# Shaping a minibinder for an Acinetobacter blue-light sensor

The target is a blue-light sensor using FAD, from an unclassified Acinetobacter, possibly a single domain of the protein: MQQFSYASVSTADASRLLIDVREILNEARHFNFEHKISGALYYADGHYFQCLEGDETTLDILLQKLHKDKRHHQIRLFQRKNIEKKQFQEWSMKFVGRQSPVKQALIDMGFSQFTPTQFTQDQADYLIRFLTRAQDTDFNELQRNAV

The starting binder has 94 residues: GPSVLDQGVETVIDVLKNEDKGDEAIEKKARKFFKERGPELIEAFKEKAKGWDEKDRKKMEATLEEFGKALKNVDKDLKAVVALANKANLLLLQ

The predicted pose of the binder on its target:
Amino acid sequence: MQQFSYASVSTADASRLLIDVREILNEARHFNFEHKISGALYYADGHYFQCLEGDETTLDILLQKLHKDKRHHQIRLFQRKNIEKKQFQEWSMKFVGRQSPVKQALIDMGFSQFTPTQFTQDQADYLIRFLTRAQDTDFNELQRNAV
Amino acid sequence: GPSVLDQGVETVIDVLKNEDKGDEAIEKKARKFFKERGPELIEAFKEKAKGWDEKDRKKMEATLEEFGKALKNVDKDLKAVVALANKANLLLLQ
């Protein structure tokens, strides 16, 4: 079983951003549930960061879909890891919001804006630890169900 | 359940996606929502912004002041109301 994370830049303007985030979450939760993928998503400052867990073949398929998705670009992949157990088992896609430990992680790393496309591998791994501890946020009222 | 914040997000999305379609039923439903629940939505945004750092809280407060003014004219200018509600939703997202 594998885990990987990636960073990307949203292509949305202000009129599309809320729509894009909601549709991305709904589509990801549906696909991930059907394919036994678990994960977390964080959005800030025009950037996405996702951590995904599942079977290698299924993650390869998902990665191909992610590269074709026009709602983001400038995709930065971090090191894929073999794992013995999932860290996000309870979520097809956990949405982590503004009031979360991730804000402290950014401060600790010295970032004034969320620019995960510029992270080192160690910074990405540091952020994943905070995503595992974060709650689904109140803004996740777009997303009522955890899997 | 469907909180006022959740219904606000759905209403904003519905109107924004309707821009090219011109469905009057969507616009009528949105005007009704903002007229009936706009003040409650403002209070819900304020509650969510409690505990934010001062800079971010002031951004929300300024947005909600303009939103409250726009709500008074929602029948004539739904677009302004939706733009300001969207701005408030985006502040919660980030």
């Amino acid at each position: 079983m594998q885990q990987f994370s990636y960073a990307s830049v949203s292509t949305a303007d202000a009129s599309r951003l809320l729509i894009d985030v909601r549709e991305i979450l709904n589509e990801a939760r549906h696909f991930n549930f059907e394919h036994k993928i678990s994960g977390a998503l964080y959005y800030a400052d025009g950037h996405y960061f996702q951590c995904l867990e599942g079977d290698e073949t299924t993650l390869d398929i998902l990665l191909q879909k992610l590269h074709k998705d026009k709602r983001h670009h400038q995709i930065r992949l971090f090191q894929r890891k073999n794992i013995e157990k999932k860290q996000f088992q309870e979520w097809s896609m956990k949405f982590v919001g503004r009031q979360s430990p991730v804000k402290q992680a950014l401060i600790d790393m010295g970032f004034s804006q969320f620019t995960p496309t510029q992270f080192t591998q160690d910074q990405a791994d540091y952020l994943i630890r905070f995503l595992t501890r974060a709650q689904d946020t109140d803004f996740n009222e777009l997303q009522r169900n955890a899997v | 359940g469907p909180s006022v914040l959740d219904q606000g997000v759905e209403t904003v999305i519905d109107v924004l996606k309707n821009e090219d379609k011109g469905d009057e039923a969507i616009e009528k439903k949105a005007r009704k929502f903002f007229k009936e629940r706009g003040p409650e939505l403002i209070e819900a945004f304020k509650e969510k912004a409690k505990g934010w750092d001062e800079k971010d809280r002031k951004k929300m407060e300024a947005t909600l002041e303009e939103f409250g003014k726009a709500l008074k004219n929602v029948d004539k200018d739904l677009k302004a109301v939706v733009a300001l509600a969207n701005k408030a939703n985006l502040l919660l997202l980030q």

The target site includes a helix bearing Leu17, Leu18, Ile19, Val21, Arg22 and Glu23, with the aromatic Tyr43, Phe95 and Phe139 nearby. Arg98, Gln99 and Lys103 form a polar, positively charged patch.

All structures and outcomes here are model predictions, untested by experiment. Each step mutates the parent sequence, meaning the best binder so far, and is compared with it.

## Along the target's helix

Does p.Lys17Leu/p.Leu92Phe hurt binding? Binder Lys17 lies against target Ile19 and forms a salt bridge with Glu23, while binder Leu92 meets target Phe139.

Yes, predicted binding suffers, so the parent stays. Both new side chains keep the nonpolar contacts, but leucine cannot pair with target Glu23. That loss may outweigh new contacts from binder Leu16 to target Ile19 and binder Asp56 to target Gln99.

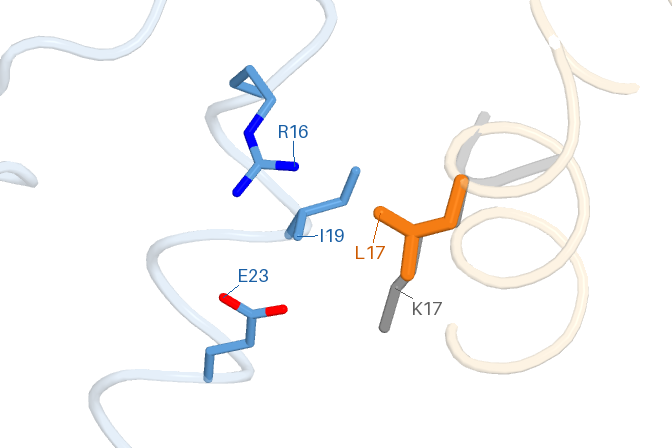
The p.Lys17Leu mutation near target Ile19 and Glu23, with the old side chain gray, the new one orange and target residues blue. In every panel, a dashed line is a polar contact in that particular model; some don't hold up in repeat predictions, and the text doesn't count them.

Is binding preserved in p.Asp6Glu/p.Glu10Phe/p.Asp56Glu/p.Asn89Asp? Binder Asp6 grazes target Glu141 and Leu142, and Asn89 meets target Leu18. Binder Glu10 forms a salt bridge with target Arg22, as Asp56 does with target Arg98 and Lys103.

No, it is predicted to fall, and the variant is dropped. Glu6 remains peripheral, Phe10 rests on target Arg22 without pairing charges, and Glu56 loses contact. The lost salt bridges may contribute, as may placing charged Asp89 against target Leu18.

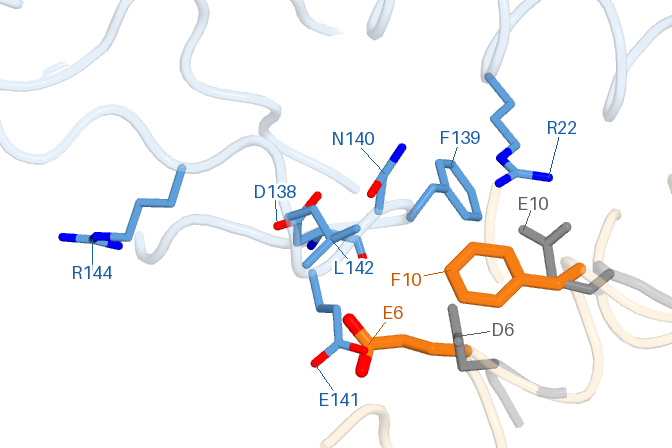
The p.Asp6Glu/p.Glu10Phe mutations with target Arg22 and residues around Glu141.

Does p.Pro2Lys/p.Leu16Gln/p.Asn89Ile/p.Leu92Ile make the association less stable? Binder Pro2 has no lasting contact, and Leu16 skims target Ser15 and Ile19. Binder Asn89 and Leu92 meet target Leu18 and Phe139, respectively.

No, computed stability is about the same, and the parent stays. Lys2 remains free, Gln16 touches lightly and Ile89 meets target Leu18. Ile92 leaves target Phe139 to graze Arg98, and binder Leu93 loses target Leu17. Small gains and losses may cancel.

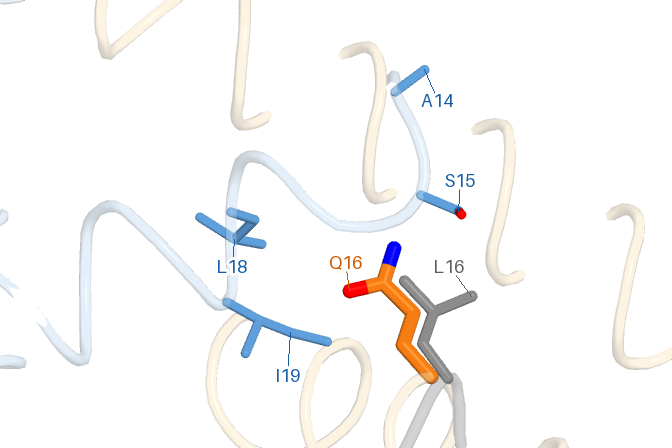
The p.Leu16Gln mutation beside target Ala14, Ser15, Leu18 and Ile19.

Is p.Asp6Asn/p.Val9Ile likely to be harmful? Binder Asp6 sits near the like-charged target Glu141, and Val9 rests against target Leu18 and Leu142.

No, it is predicted to be neutral and is not adopted. Asn6 meets target Asn140 and hydrogen-bonds to Glu141, while Ile9 keeps target Leu18 but loses Leu142. These exchanges seem to bring no net gain.

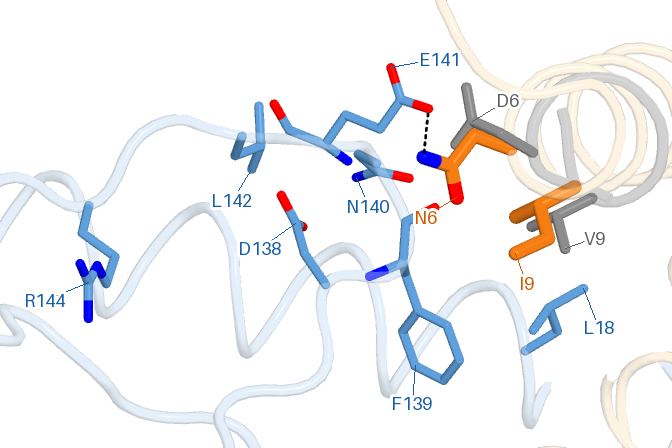
The p.Asp6Asn/p.Val9Ile mutations with target Leu18, Asn140, Glu141 and Leu142.

Following p.Glu10Asp/p.Asn89Ile, how does the binder compare with its parent? Binder Glu10 pairs with target Arg22, and polar Asn89 lies against target Leu18.

It is predicted to bind better and becomes the parent sequence. Asp10 keeps the salt bridge, and Ile89 offers target Leu18 a nonpolar partner, although binder Leu93 loses target Leu17 and Val21. Better hydrophobic matching is plausible, but Ile89 brought no net gain in its earlier combination, so it cannot take sole credit.

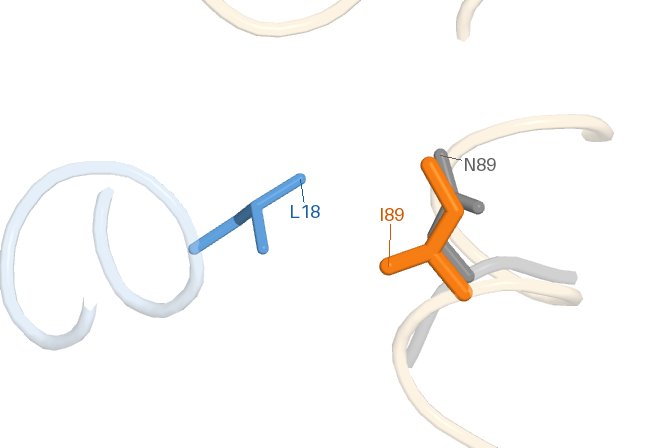
The p.Asn89Ile mutation next to target Leu18.

## The aromatic cluster and the basic patch

Consider p.Asp6Glu/p.Leu93Thr, where binder Asp6 brushes target Glu141 and Leu142, and Leu93 contacts target Phe95. Does it raise, lower or preserve binding?

It lowers predicted binding and is discarded. Glu6 meets target Asn140, Thr93 lies against target Phe139 instead of Phe95, and binder Val9 loses target Leu18. Short, β-branched threonine may suit this helical position poorly, though its effect is not isolated.

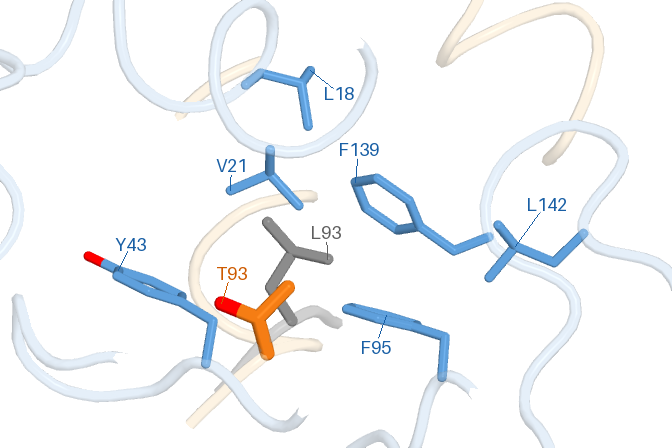
The p.Leu93Thr mutation with target Tyr43, Phe95, Phe139 and their neighbors.

Does p.Ile13Lys/p.Lys48Asn/p.Asp56Lys/p.Ile89Lys hurt binding? Binder Ile13 lies against target Leu18, Ile19 and Arg22, and Ile89 also covers Leu18. Binder Asp56 pairs with target Arg98 and Lys103, while Lys48 now has no stable contact.

Yes, predicted binding drops sharply, and the parent stays. The variant cannot be placed reliably on the target, so its contacts are unknown. Lysines at 13 and 89 would bring charge onto a nonpolar surface, and Lys56 would face positive charges. Any of these could be responsible.

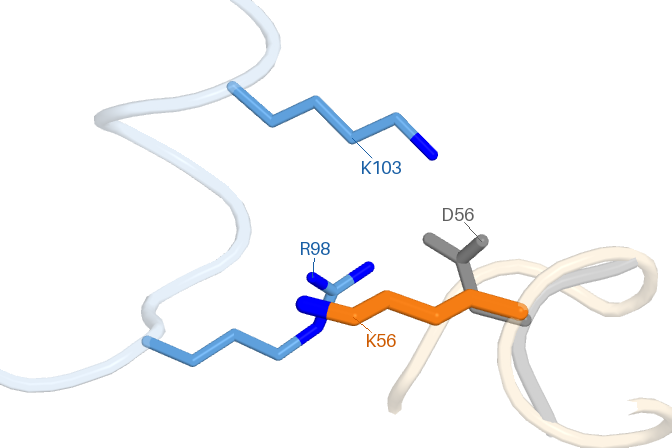
The p.Asp56Lys mutation, overlaid on the parent's pose, with target Arg98 and Lys103.

Is binding preserved in p.Glu19Ala/p.Leu64Ala/p.Asn73Gly/p.Gln94Leu? Of these binder residues, only the terminal Gln94 engages the target, through a backbone hydrogen bond to Arg98.

It is predicted to be preserved and improved, and this variant becomes the parent sequence. Leu94 gives up that bond and nestles among target Leu17, Val21, Tyr43 and Phe95, while binder Leu93 loses Phe95. Filling this hydrophobic pocket is the likeliest explanation. The other new residues stay off the target, but could act through the binder's fold.

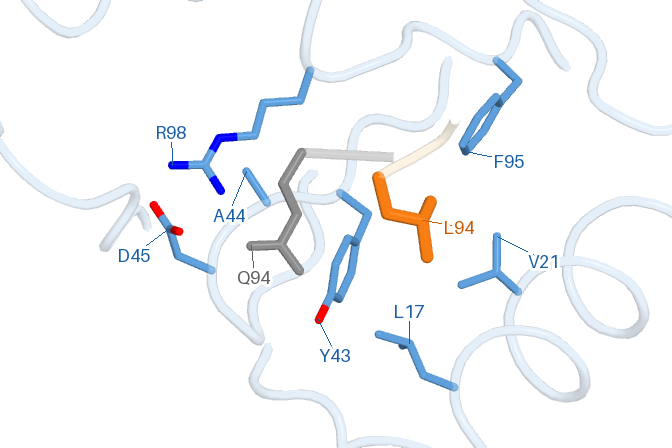
The p.Gln94Leu mutation with target Leu17, Val21, Tyr43, Phe95 and Arg98.

Does p.Val12Asn/p.Asp53Glu/p.Asn86Gln/p.Leu93Ile make the association less stable? Binder Val12 grazes target Leu18, and Asp53 pairs with target Lys103. Binder Asn86 hydrogen-bonds to the backbone of target Ala14, and Leu93 now rests on target Phe139.

Yes, the modelled association is much less stable, and the variant is dropped. Asn12 still grazes target Leu18, and Ile93 meets target Phe95 and Phe139. However, Gln86 loses the hydrogen bond, both Glu53 and the unchanged Asp56 lose target Lys103, and binder Leu16 loses target Ser15. The polar contacts may depend on side-chain length as well as chemistry.

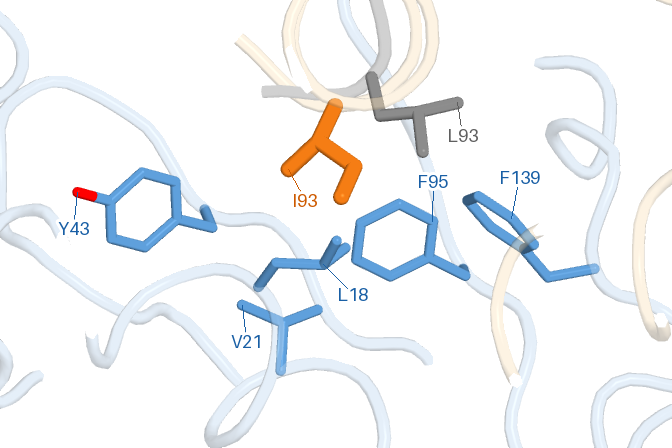
The p.Leu93Ile mutation with target Leu18, Val21, Tyr43, Phe95 and Phe139.

Is p.Lys69Ala/p.Leu93Lys likely to be harmful? Binder Lys69 does not engage the target, whereas Leu93 leans on target Phe139.

No, it is predicted to be neutral, and the parent stays. Ala69 makes no lasting contact, and Lys93 still meets target Phe139. Lysine's long hydrocarbon stem can probably stand in for leucine while its charge stays in water.

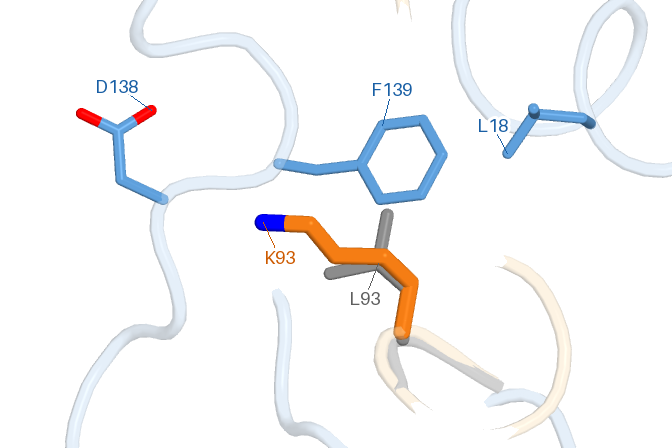
The p.Leu93Lys mutation with target Leu18, Asp138 and Phe139.

Following p.Pro2Leu/p.Trp52Leu/p.Asn86Arg/p.Leu94Asn, how does the binder compare with its parent? Binder Pro2 is free, Trp52 rests on target Gln99, Asn86 bonds to the backbone of target Ala14, and Leu94 fills the pocket.

It is predicted to bind far worse and is discarded. Leu2 grazes target Glu141, Leu52 meets target Arg98 and Arg86 keeps the backbone bond. Asn94 leaves the pocket for a backbone hydrogen bond to target Arg98. The binder shifts, gaining some contacts but losing those of Leu16, Asp56 and Leu90 with target Ser15, Lys103 and Leu18, respectively. The emptied pocket is a plausible contributor.

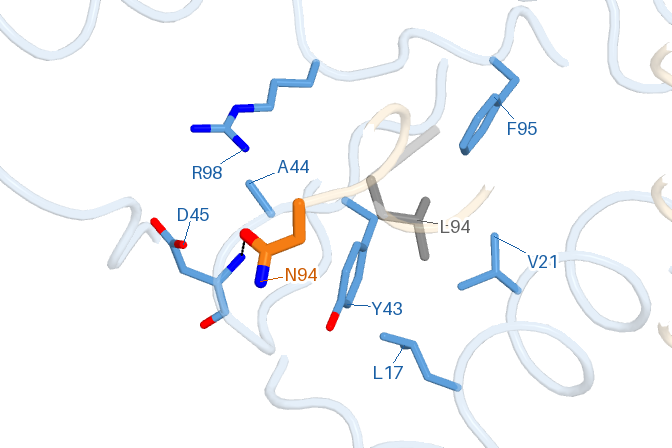
The p.Leu94Asn mutation with target Leu17, Val21, Tyr43, Phe95 and Arg98.

## The binder's first helix and its ends

Consider p.Asp6Glu/p.Val9Leu/p.Asp10Ile/p.Trp52Phe. Binder Asp6 touches target Leu142 near Glu141, Val9 skims target Leu18 and Arg22, Asp10 pairs with that arginine, and Trp52 meets target Gln99. Do these mutations raise, lower or preserve binding?

They preserve predicted binding and are not adopted. Ile10 loses the salt bridge, and Glu6 meets target Glu141. Leu9 reaches target Leu18 and Phe139, while Phe52 covers target Arg98 and Gln99. Either the salt bridge is dispensable or the added packing compensates.

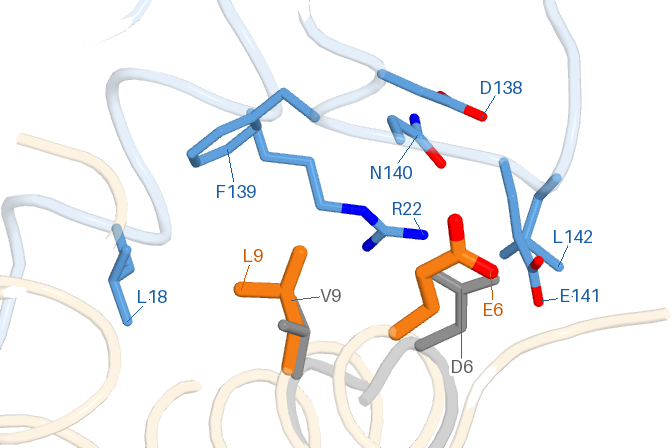
The p.Asp6Glu/p.Val9Leu mutations with target Leu18, Arg22, Phe139, Glu141 and Leu142.

Does p.Pro2Lys/p.Gly8Ala hurt binding? Neither binder residue keeps contact with the target.

No, predicted binding is essentially unchanged, and the parent stays. Lys2 and Ala8 also remain outside the interface, which probably explains the tolerance.

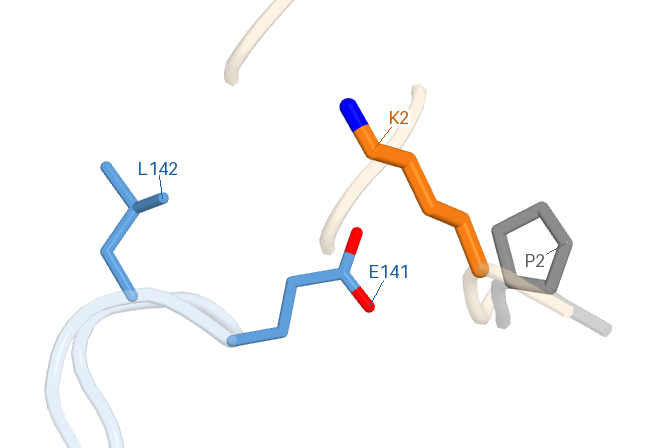
The p.Pro2Lys mutation shown with target Glu141 and Leu142.

Is binding preserved in p.Leu16Gln/p.Phe67Leu? Binder Leu16 rests on target Ser15, and Phe67 does not engage the target.

Yes, it is predicted to be essentially preserved, and the parent stays. Gln16 keeps the contact, and Leu67 makes none. This edge of the site seems to accept polar and nonpolar partners alike.

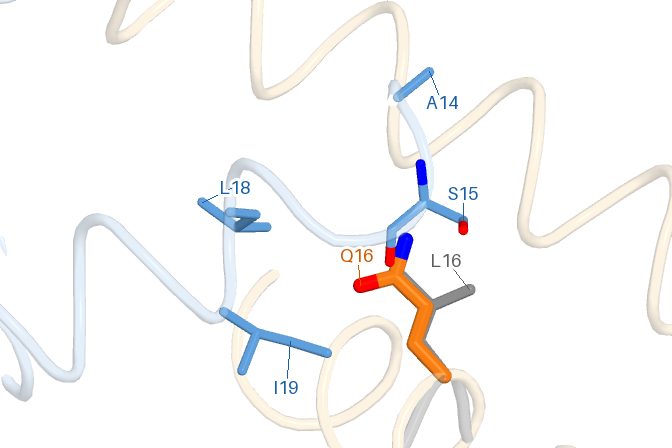
The p.Leu16Gln mutation near target Ala14, Ser15, Leu18 and Ile19.

Does p.Asp6Val/p.Asp10Gln/p.Asp53Trp/p.Leu94Gln make the association less stable? Binder Asp6 lies by target Glu141 and Leu142, Asp10 and Asp53 pair with target Arg22 and Lys103, respectively, and Leu94 occupies the pocket.

Yes, computed stability falls, and the variant is dropped. The pose shifts, with Val6 against target Asn140 and Glu141, Gln10 hydrogen-bonded to target Arg22, and Trp53 against target Lys103 and Ile107. Gln94 trades the pocket for a backbone hydrogen bond to target Arg98. The vacated pocket and the lost charge pairs may both matter.

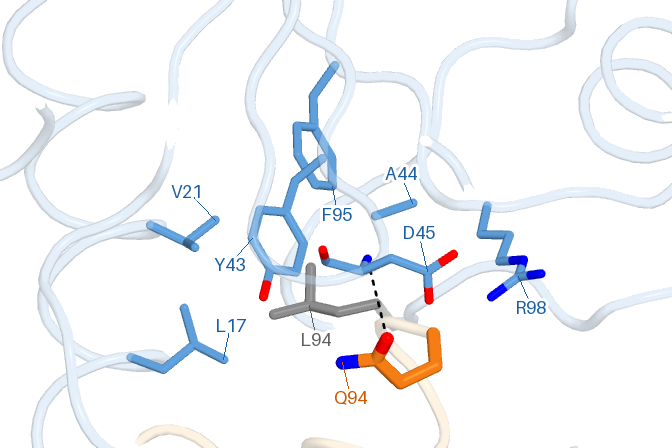
The p.Leu94Gln mutation with target Leu17, Val21, Tyr43, Phe95 and Arg98.

## What the target asks of a binder

The best design carries p.Glu10Asp/p.Glu19Ala/p.Leu64Ala/p.Asn73Gly/p.Asn89Ile/p.Gln94Leu. It is predicted to bind better than the start, with a confidently modelled interface.

Its sequence is: GPSVLDQGVDTVIDVLKNADKGDEAIEKKARKFFKERGPELIEAFKEKAKGWDEKDRKKMEATAEEFGKALKGVDKDLKAVVALANKAILLLLL

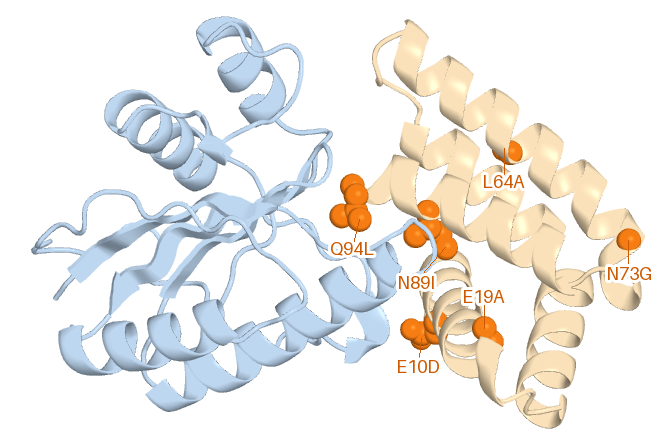
The final complex, with the target pale blue, the binder pale orange and side chains that differ from the start as orange spheres.

Because the mutations came in groups, the lessons about single positions are inferences. The predictions favor a hydrophobic center: binder Ile13, Ile89 and Leu90 around target Leu18, and Leu94 in the pocket of target Leu17, Val21, Tyr43 and Phe95.

Around that center they favor short acidic residues at binder positions 53 and 56, facing target Lys103. They also favor binder Lys17 opposite target Glu23, Asn86 at the backbone of target Ala14, and an aromatic residue at 52 against target Gln99. Binder Asp10 suits target Arg22 but appears replaceable. Positions 2, 6 and 16 are permissive, and 93 accepts leucine or lysine against target Phe139.

The predictions argue against charges at binder positions 13 and 89, a positive charge at 56, longer acids at 53 and 56, and a polar residue at 94.